The starting design is an antibody Fv against a lipocalin-like domain-containing protein from Rachicladosporium. Its heavy chain (HC) lies across strands and a neighbouring loop of the target, while its light chain (LC) meets mostly loops. All structures and binding effects here come from computation rather than measurement.

Target: MADLWKTHGSAVVGLWKCISFEIQDVNDAKQILGYPMGSDPLARVQVSPSGYLSAHLATPKTASASKDSDTVPVAETVLTGYCGYLTMFKDAEGLGWKTKVDIGSDRHPVGGFEERRLRYWEEGGKNFMELSPAREFPLPDGKMGKGVLIWEKIE

Starting design: VH: QVHLQQSGAELLRPGTSVKMSCKASGYTYTDYIIGWTKQRPGHGLEWIGDILVDKGSANYNEKFKGKATLTADKSSSTAYMQFSSLTSEDSAIYYCARASPGLLGRRVFAYWGQGTSVTVSS VL: DIILTQDELSNPVTSGESVSISCRSSKSLNEKYGATLFNWFLQRPGQSPQLLIYLVSKRVSGVSDRFSGSGSGTDFTLEISRVKAEDVGVYYCQQAENYPFTFGGGTKLEIK

In silico complex, binder last:
Amino acid sequence: MADLWKTHGSAVVGLWKCISFEIQDVNDAKQILGYPMGSDPLARVQVSPSGYLSAHLATPKTASASKDSDTVPVAETVLTGYCGYLTMFKDAEGLGWKTKVDIGSDRHPVGGFEERRLRYWEEGGKNFMELSPAREFPLPDGKMGKGVLIWEKIE
Amino acid sequence: QVHLQQSGAELLRPGTSVKMSCKASGYTYTDYIIGWTKQRPGHGLEWIGDILVDKGSANYNEKFKGKATLTADKSSSTAYMQFSSLTSEDSAIYYCARASPGLLGRRVFAYWGQGTSVTVSS
Amino acid sequence: DIILTQDELSNPVTSGESVSISCRSSKSLNEKYGATLFNWFLQRPGQSPQLLIYLVSKRVSGVSDRFSGSGSGTDFTLEISRVKAEDVGVYYCQQAENYPFTFGGGTKLEIK
């Protein structure tokens, strides 16, 4: 195995809270197409020293956000997530990881893989991580979207 | 520490052009957006446009299309704005600002340069 | 373009009082999925703009809890409790939902 875990593991180990989840235009990252979990997403990722990842998200039960609020009430959500060992990789697009799913909700089937593009940095004395699922999807106006989640390390 | 250092004040004649710079430092994330804002006395703040430094793609306020040209050199972490065909209406302070991914992505400009004063003599 | 209208404060403010600054949008800003891209800036005399509030109500790290934002649709408010001399300047609202991004005309805060 390449030493990607040795190089990057200490930066990603910890407990992370989601601070933003936005849908960006695949062809123009400046174009924001939506916020599926509102302005205050409820999600956690934990990565163990051995690379065991656990993700928990309070996912909206419906596809639409509330008209009168930028937040999704907890009662209108369902718990989704997955866990498993991650393996890092690097290619021409940069750093990423794949998590082999040991346990997961319906959209994260056991034995499957959850692939993410990964960036991390320090800003204002805090540690941040960006995770981008590989999956892109069409939107009603014909644009293609991708999800981008920003995480702040809290432990 | 994130820092945006802008080029110095300019005194110019009508009909000429000017190219201003905005050098970014103090962070390790290289895929960022630099926005440009005009402030004239008594006119508040006007967004001119922004540029994604990594790809060089820019969006402009229609009011400034053909007037402003945004470019970037990611190897030197420097963004540029060029104004052409200067008039007295272009006399203003011009700010660059950087979007912060940690403040909900690429549309929240948390870090601002000190401004470049441009004076176009009549 | 989305026009943001800010009212002037009718009188200078006494130090220690609370003040409310309003901003009205020409179009509803709750059109986007799940979030409102609306911000507040302070520009102190001779300084660059400083971001105070983003996403209507979220304070930037290091900004005093005396500042709070609220609102939805077309009506937004910045509230400043226990006003101090350091709060003097011009307050601008900004929308970043649609290009071109636009600012309000500014509300000057003065202390008598």

Numbering is sequential along each chain, and residues without an HC or LC label are the target's. CDR-H3 reaches W121, E123, Y35 and I32. CDR-H1 meets R119, CDR-H2 meets K30, and the LC rests against L33 to Y35, S39 and D40. This design is the first lead.

## Candidate 1

Problem: What follows from mutating L to S at position 104, in CDR-H3 of the HC?

Solution: Predicted affinity increases, making this the current lead. Leucine packs against S20 and Y35, whereas serine only grazes them and E22. HC R107 gains a hydrogen bond to Q31. This partly polar spot may prefer a small residue.

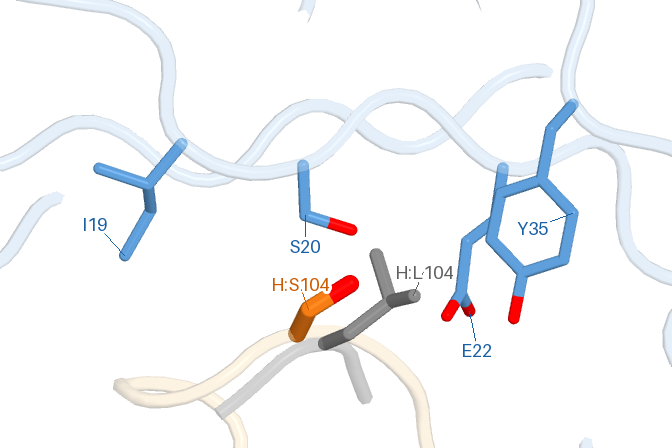
HC L to S at position 104 near target I19, S20, E22 and Y35, with the old side chain gray, the new one orange and target residues blue. Each close-up shows one of several predicted models, with close polar atoms joined by dashes; some don't hold up in repeat predictions, and the text doesn't count them.

## Candidate 2

Problem: How does G to A at position 34, in CDR-L1 of the LC, fare?

Solution: It ranks far worse. The glycine skims Y35, G38 and S39, and with alanine no reliable binding mode emerges. The loop may need glycine's backbone freedom or lack room for a methyl group.

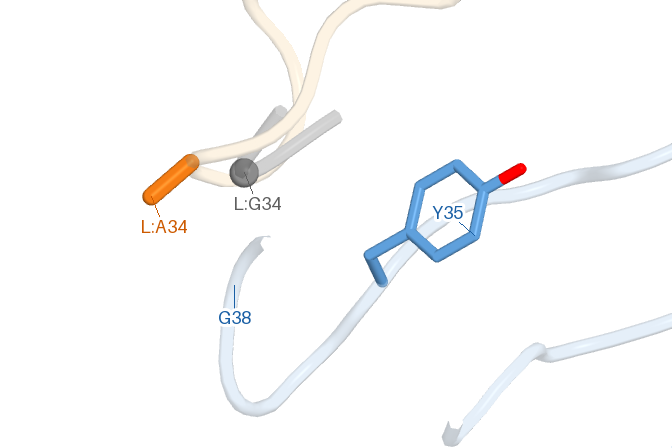
LC G to A at position 34, with target Y35 and G38.

## Candidate 3

Problem: What does G to A at position 102, in CDR-H3 of the HC, do?

Solution: The ranking is about unchanged, so the current lead stays. Glycine brushes I19, E123 and F128, while alanine packs against F128. HC S104 gains hydrogen bonds to E22 and Y35, but HC V2 loses contact with E123.

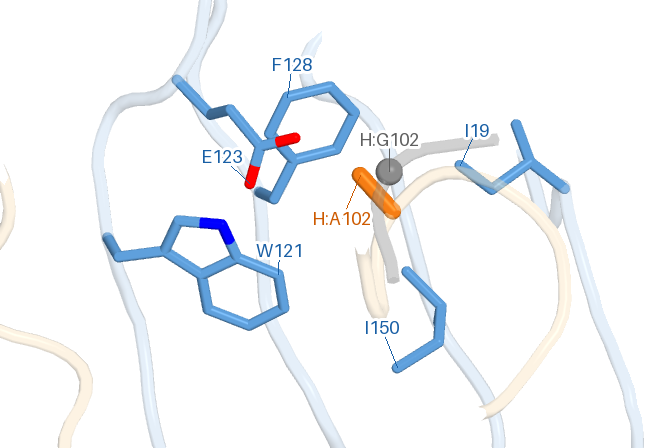
HC G to A at position 102, with target I19, W121, E123, F128 and I150.

## Candidate 4

Problem: What happens with HC R to Y at position 106, HC Y to F at position 111 and LC K to Y at position 58?

Solution: Predicted affinity decreases sharply, and the complex cannot be modelled confidently. In the current lead, HC R106 rests on A29, HC Y111 hydrogen-bonds to E123, and LC K58 forms a salt bridge with D40. Losing those polar bonds could outweigh any relief of repulsion between HC R106 and R119, though no mutation is isolated.

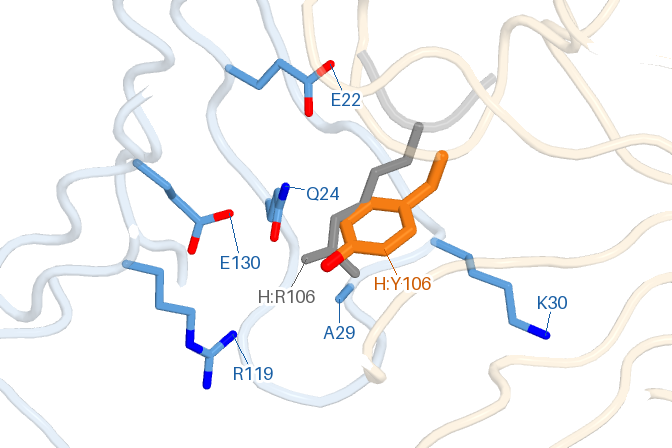
HC R to Y at position 106, with target E22, Q24, A29, K30, R119 and E130.

## Candidate 5

Problem: How do HC P to L at position 101 and S to A at position 104 fare together?

Solution: They rank about level with the current lead and are not kept. Leucine covers W121 as proline does, and alanine, like serine, only skims S20, E22 and Y35. Both seem to preserve the existing roles.

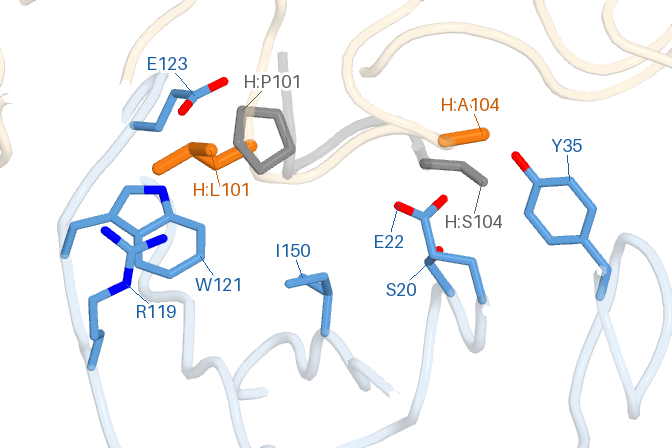
HC P to L at position 101 and S to A at position 104, with target S20, E22, Y35, R119, W121, E123 and I150.

## Candidate 6

Problem: What comes of HC D to S at position 50, HC P to V at position 101 and LC Y to W at position 33?

Solution: The candidate ranks far worse, with no dependable placement on the target. The original residues contact K30, W121 and the stretch from L33 to Y35, respectively. Removing an acid beside K30 or enlarging the LC ring might hurt, but the effects cannot be separated.

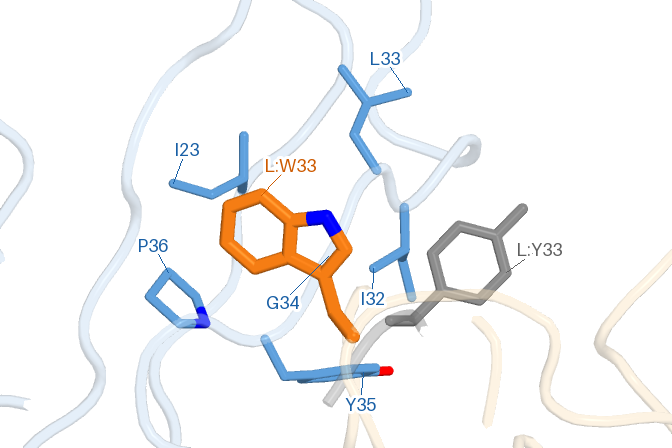
LC Y to W at position 33, with target I23, I32, L33, G34, Y35 and P36.

## Candidate 7

Problem: How does HC S to K at position 100, in CDR-H3, compare?

Solution: Predicted affinity decreases steeply. Serine hydrogen-bonds to E123, whereas the lysine variant has no trustworthy pose. Although its charge complements glutamate, lysine is probably too long here.

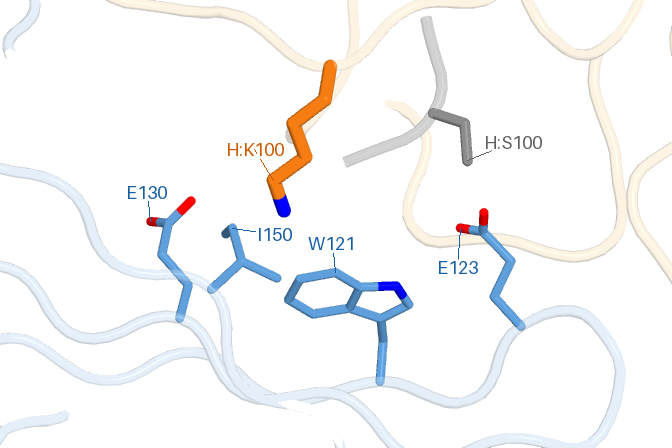
HC S to K at position 100, overlaid on the earlier design's pose, with target W121, E123, E130 and I150.

## Candidate 8

Problem: What is the effect of HC R to W at position 107, in CDR-H3?

Solution: This ranks far worse, and its placement is uncertain. Arginine hydrogen-bonds to Q31 and the K30 backbone while lying against I32. Tryptophan's rigid ring probably cannot reproduce that reach and bonding.

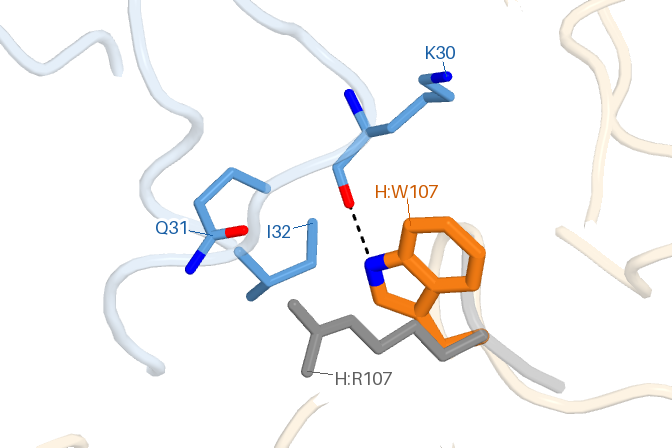
HC R to W at position 107, with target K30, Q31 and I32.

## Candidate 9

Problem: Where does LC Y to H at position 33, in CDR-L1, rank?

Solution: It roughly ties with the current lead, which stays. Histidine gives up packing against L33 and G34 but retains the backbone-to-backbone hydrogen bond with Y35. That bond may matter more than the packing.

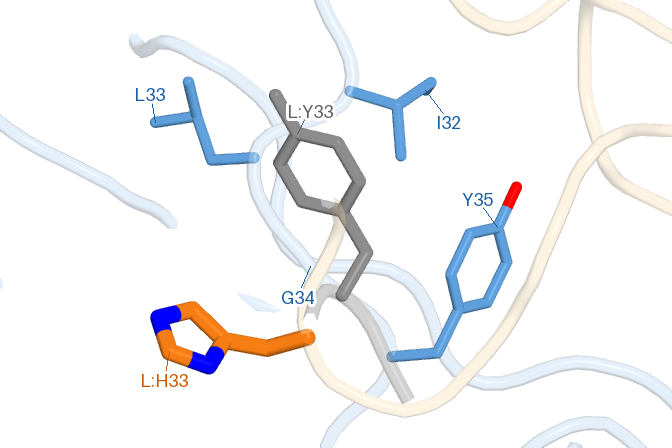
LC Y to H at position 33, with target I32, L33, G34 and Y35.

## Candidate 10

Problem: What results from HC D to E at position 50 with L to G at position 52, both in CDR-H2?

Solution: Predicted affinity decreases greatly, with no convincing complex. Both original residues press against K30. Lengthening the acid and removing the leucine side chain may spoil the lysine's seat, though either could be responsible.

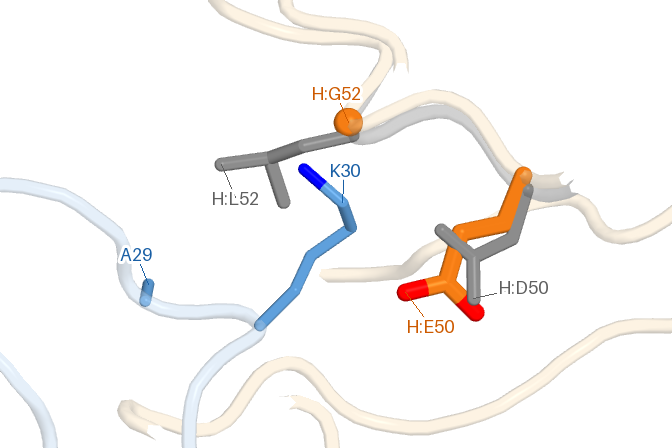
HC D to E at position 50 and L to G at position 52, overlaid on the earlier design's pose, with target A29 and K30.

## Candidate 11

Problem: What does HC G to K at position 105, in CDR-H3, bring?

Solution: Predicted affinity holds about steady, and the mutation is dropped. Glycine's backbone hydrogen bond to E22 gives way to a salt bridge with E130. Lysine also approaches the positive R119, which may cancel the benefit.

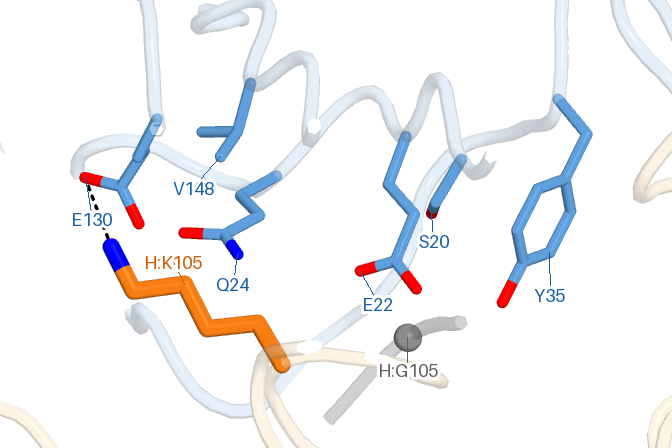
HC G to K at position 105, with target S20, E22, Q24, Y35, E130 and V148.

## Candidate 12

Problem: How does HC G to S at position 105 compare?

Solution: It ranks better and becomes the current lead. The backbone bond to E22 is exchanged for a hydrogen bond to Y35, and neighbouring HC S104 now packs against S20 and bonds to it through its backbone. A small hydroxyl seems to add bonding without lysine's repulsion.

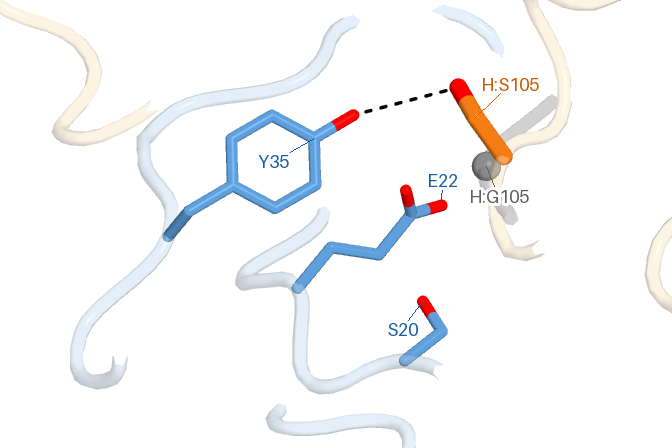
HC G to S at position 105, with target S20, E22 and Y35.

## Candidate 13

Problem: What follows from LC Y to L at position 99, in CDR-L3?

Solution: Predicted affinity decreases markedly. Tyrosine only grazes K30 and Q31, while leucine packs against K30. However, HC L52 loses its packing on K30 and HC N59 its hydrogen bond to it, suggesting that the tyrosine supports the surrounding site.

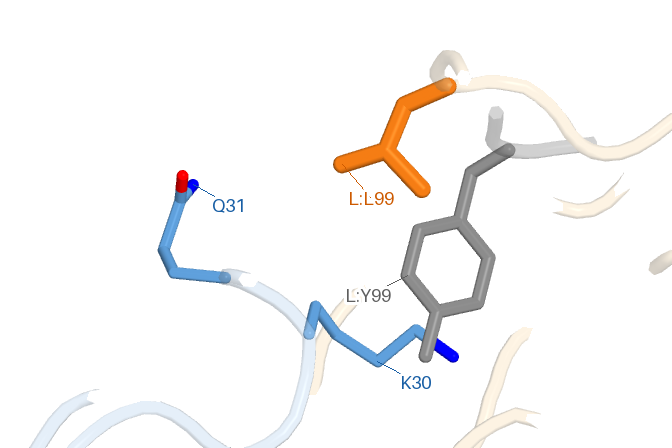
LC Y to L at position 99, with target K30 and Q31.

## Candidate 14

Problem: How do HC S to N at position 57, HC G to A at position 102 and LC A to V at position 96 fare together?

Solution: The candidate ranks better, and all three pass into the current lead. Asparagine keeps serine's backbone bond to K30, HC A102 packs against F128, and LC position 96 still makes no steady target contact. HC A102 alone is neutral in candidate 3, and the contacts do not explain the gain.

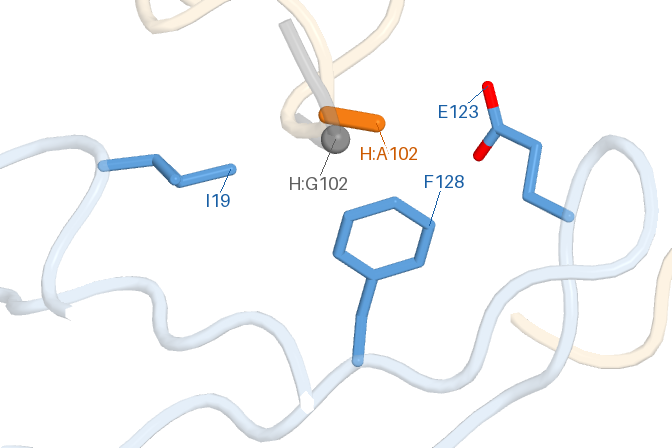
HC G to A at position 102, with target I19, E123 and F128.

## Candidate 15

Problem: What happens with HC D to Y at position 31 and LC S to T at position 61?

Solution: The ranking barely moves, so neither is kept. Tyrosine trades the salt bridge with R119 for packing against R119 and A29, perhaps an even exchange. Threonine, like serine, only brushes K126.

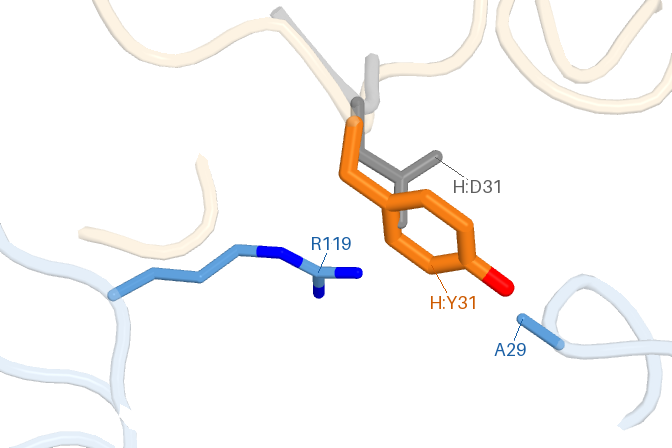
HC D to Y at position 31, with target A29 and R119.

## Candidate 16

Problem: What comes of HC I to V at position 33 with S to G at position 104?

Solution: Predicted affinity increases, giving a new current lead. Valine still packs against K30. Glycine loses serine's hydrogen bond to the I19 backbone but keeps its own backbone bond to S20. HC N57, N59 and R106 gain contacts with D28, Q31 and A29, respectively. Smaller residues may allow closer seating, though neither earns the credit alone.

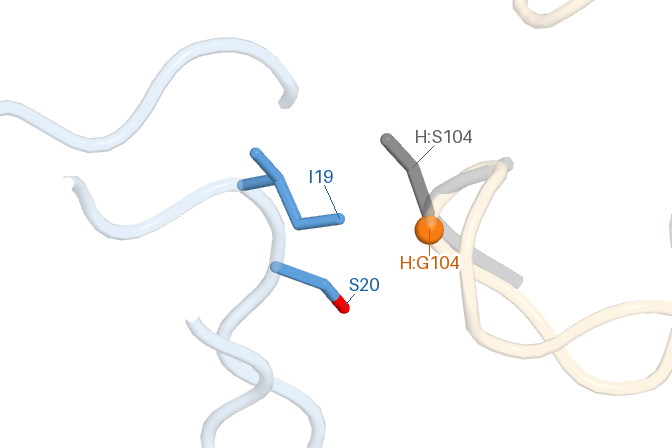
HC S to G at position 104, with target I19 and S20.

## Candidate 17

Problem: Where do HC N to D at position 57, HC S to A at position 105 and LC N to V at position 30 rank together?

Solution: They rank worse. Aspartate trades packing on D28 for a backbone bond to K30, and alanine trades the Y35 hydrogen bond for a backbone bond to E22. Valine loses faint contacts with K67, S69 and D70. The missing hydroxyl or an acid near D28 could contribute.

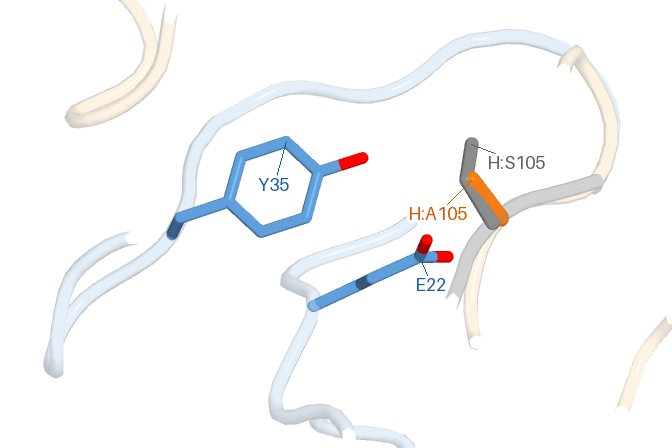
HC S to A at position 105, with target E22 and Y35.

## The overall best

Candidate 16 ranks far better than the start, with a confidently predicted interface. It carries HC V33, N57, A102, G104 and S105, plus LC V96.

Final design: VH: QVHLQQSGAELLRPGTSVKMSCKASGYTYTDYVIGWTKQRPGHGLEWIGDILVDKGNANYNEKFKGKATLTADKSSSTAYMQFSSLTSEDSAIYYCARASPALGSRRVFAYWGQGTSVTVSS VL: DIILTQDELSNPVTSGESVSISCRSSKSLNEKYGATLFNWFLQRPGQSPQLLIYLVSKRVSGVSDRFSGSGSGTDFTLEISRVKAEDVGVYYCQQVENYPFTFGGGTKLEIK

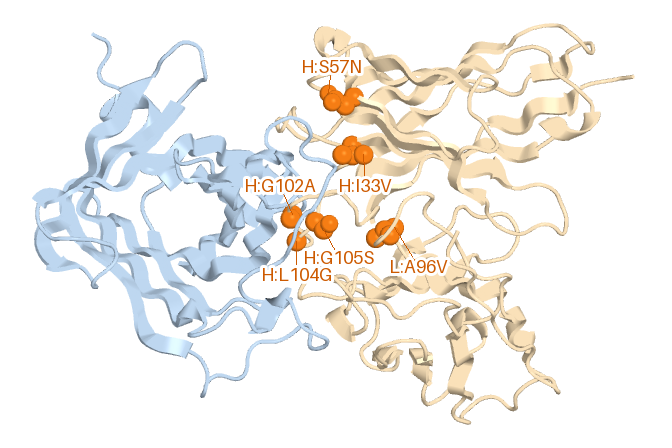
The whole final complex, with the target pale blue, the binder pale orange and side chains that differ from the start as orange spheres.

## What this target wants

The predictions favor a compact CDR-H3 tip against S20 and Y35: a small residue at HC 104 and a small hydrogen-bonding one at HC 105. They also favor HC S100 bonding to E123, where HC R98 and Y111 join it, and HC R107 reaching along K30 to I32. Nonpolar HC P101 and A102 cover W121 and F128.

K30 sits among HC V33, D50, L52 and N59, with LC Y99 apparently in support. HC D31 and LC K58 supply opposite charges to R119 and D40, and LC position 33 bonds to Y35 through its backbone.

The predictions disfavor lysine at HC 100, tryptophan at HC 107, alanine at LC 34 and leucine at LC 99. Combined mutations that disturb the K30 site or strip polar bonds to E123 and D40 also rank poorly.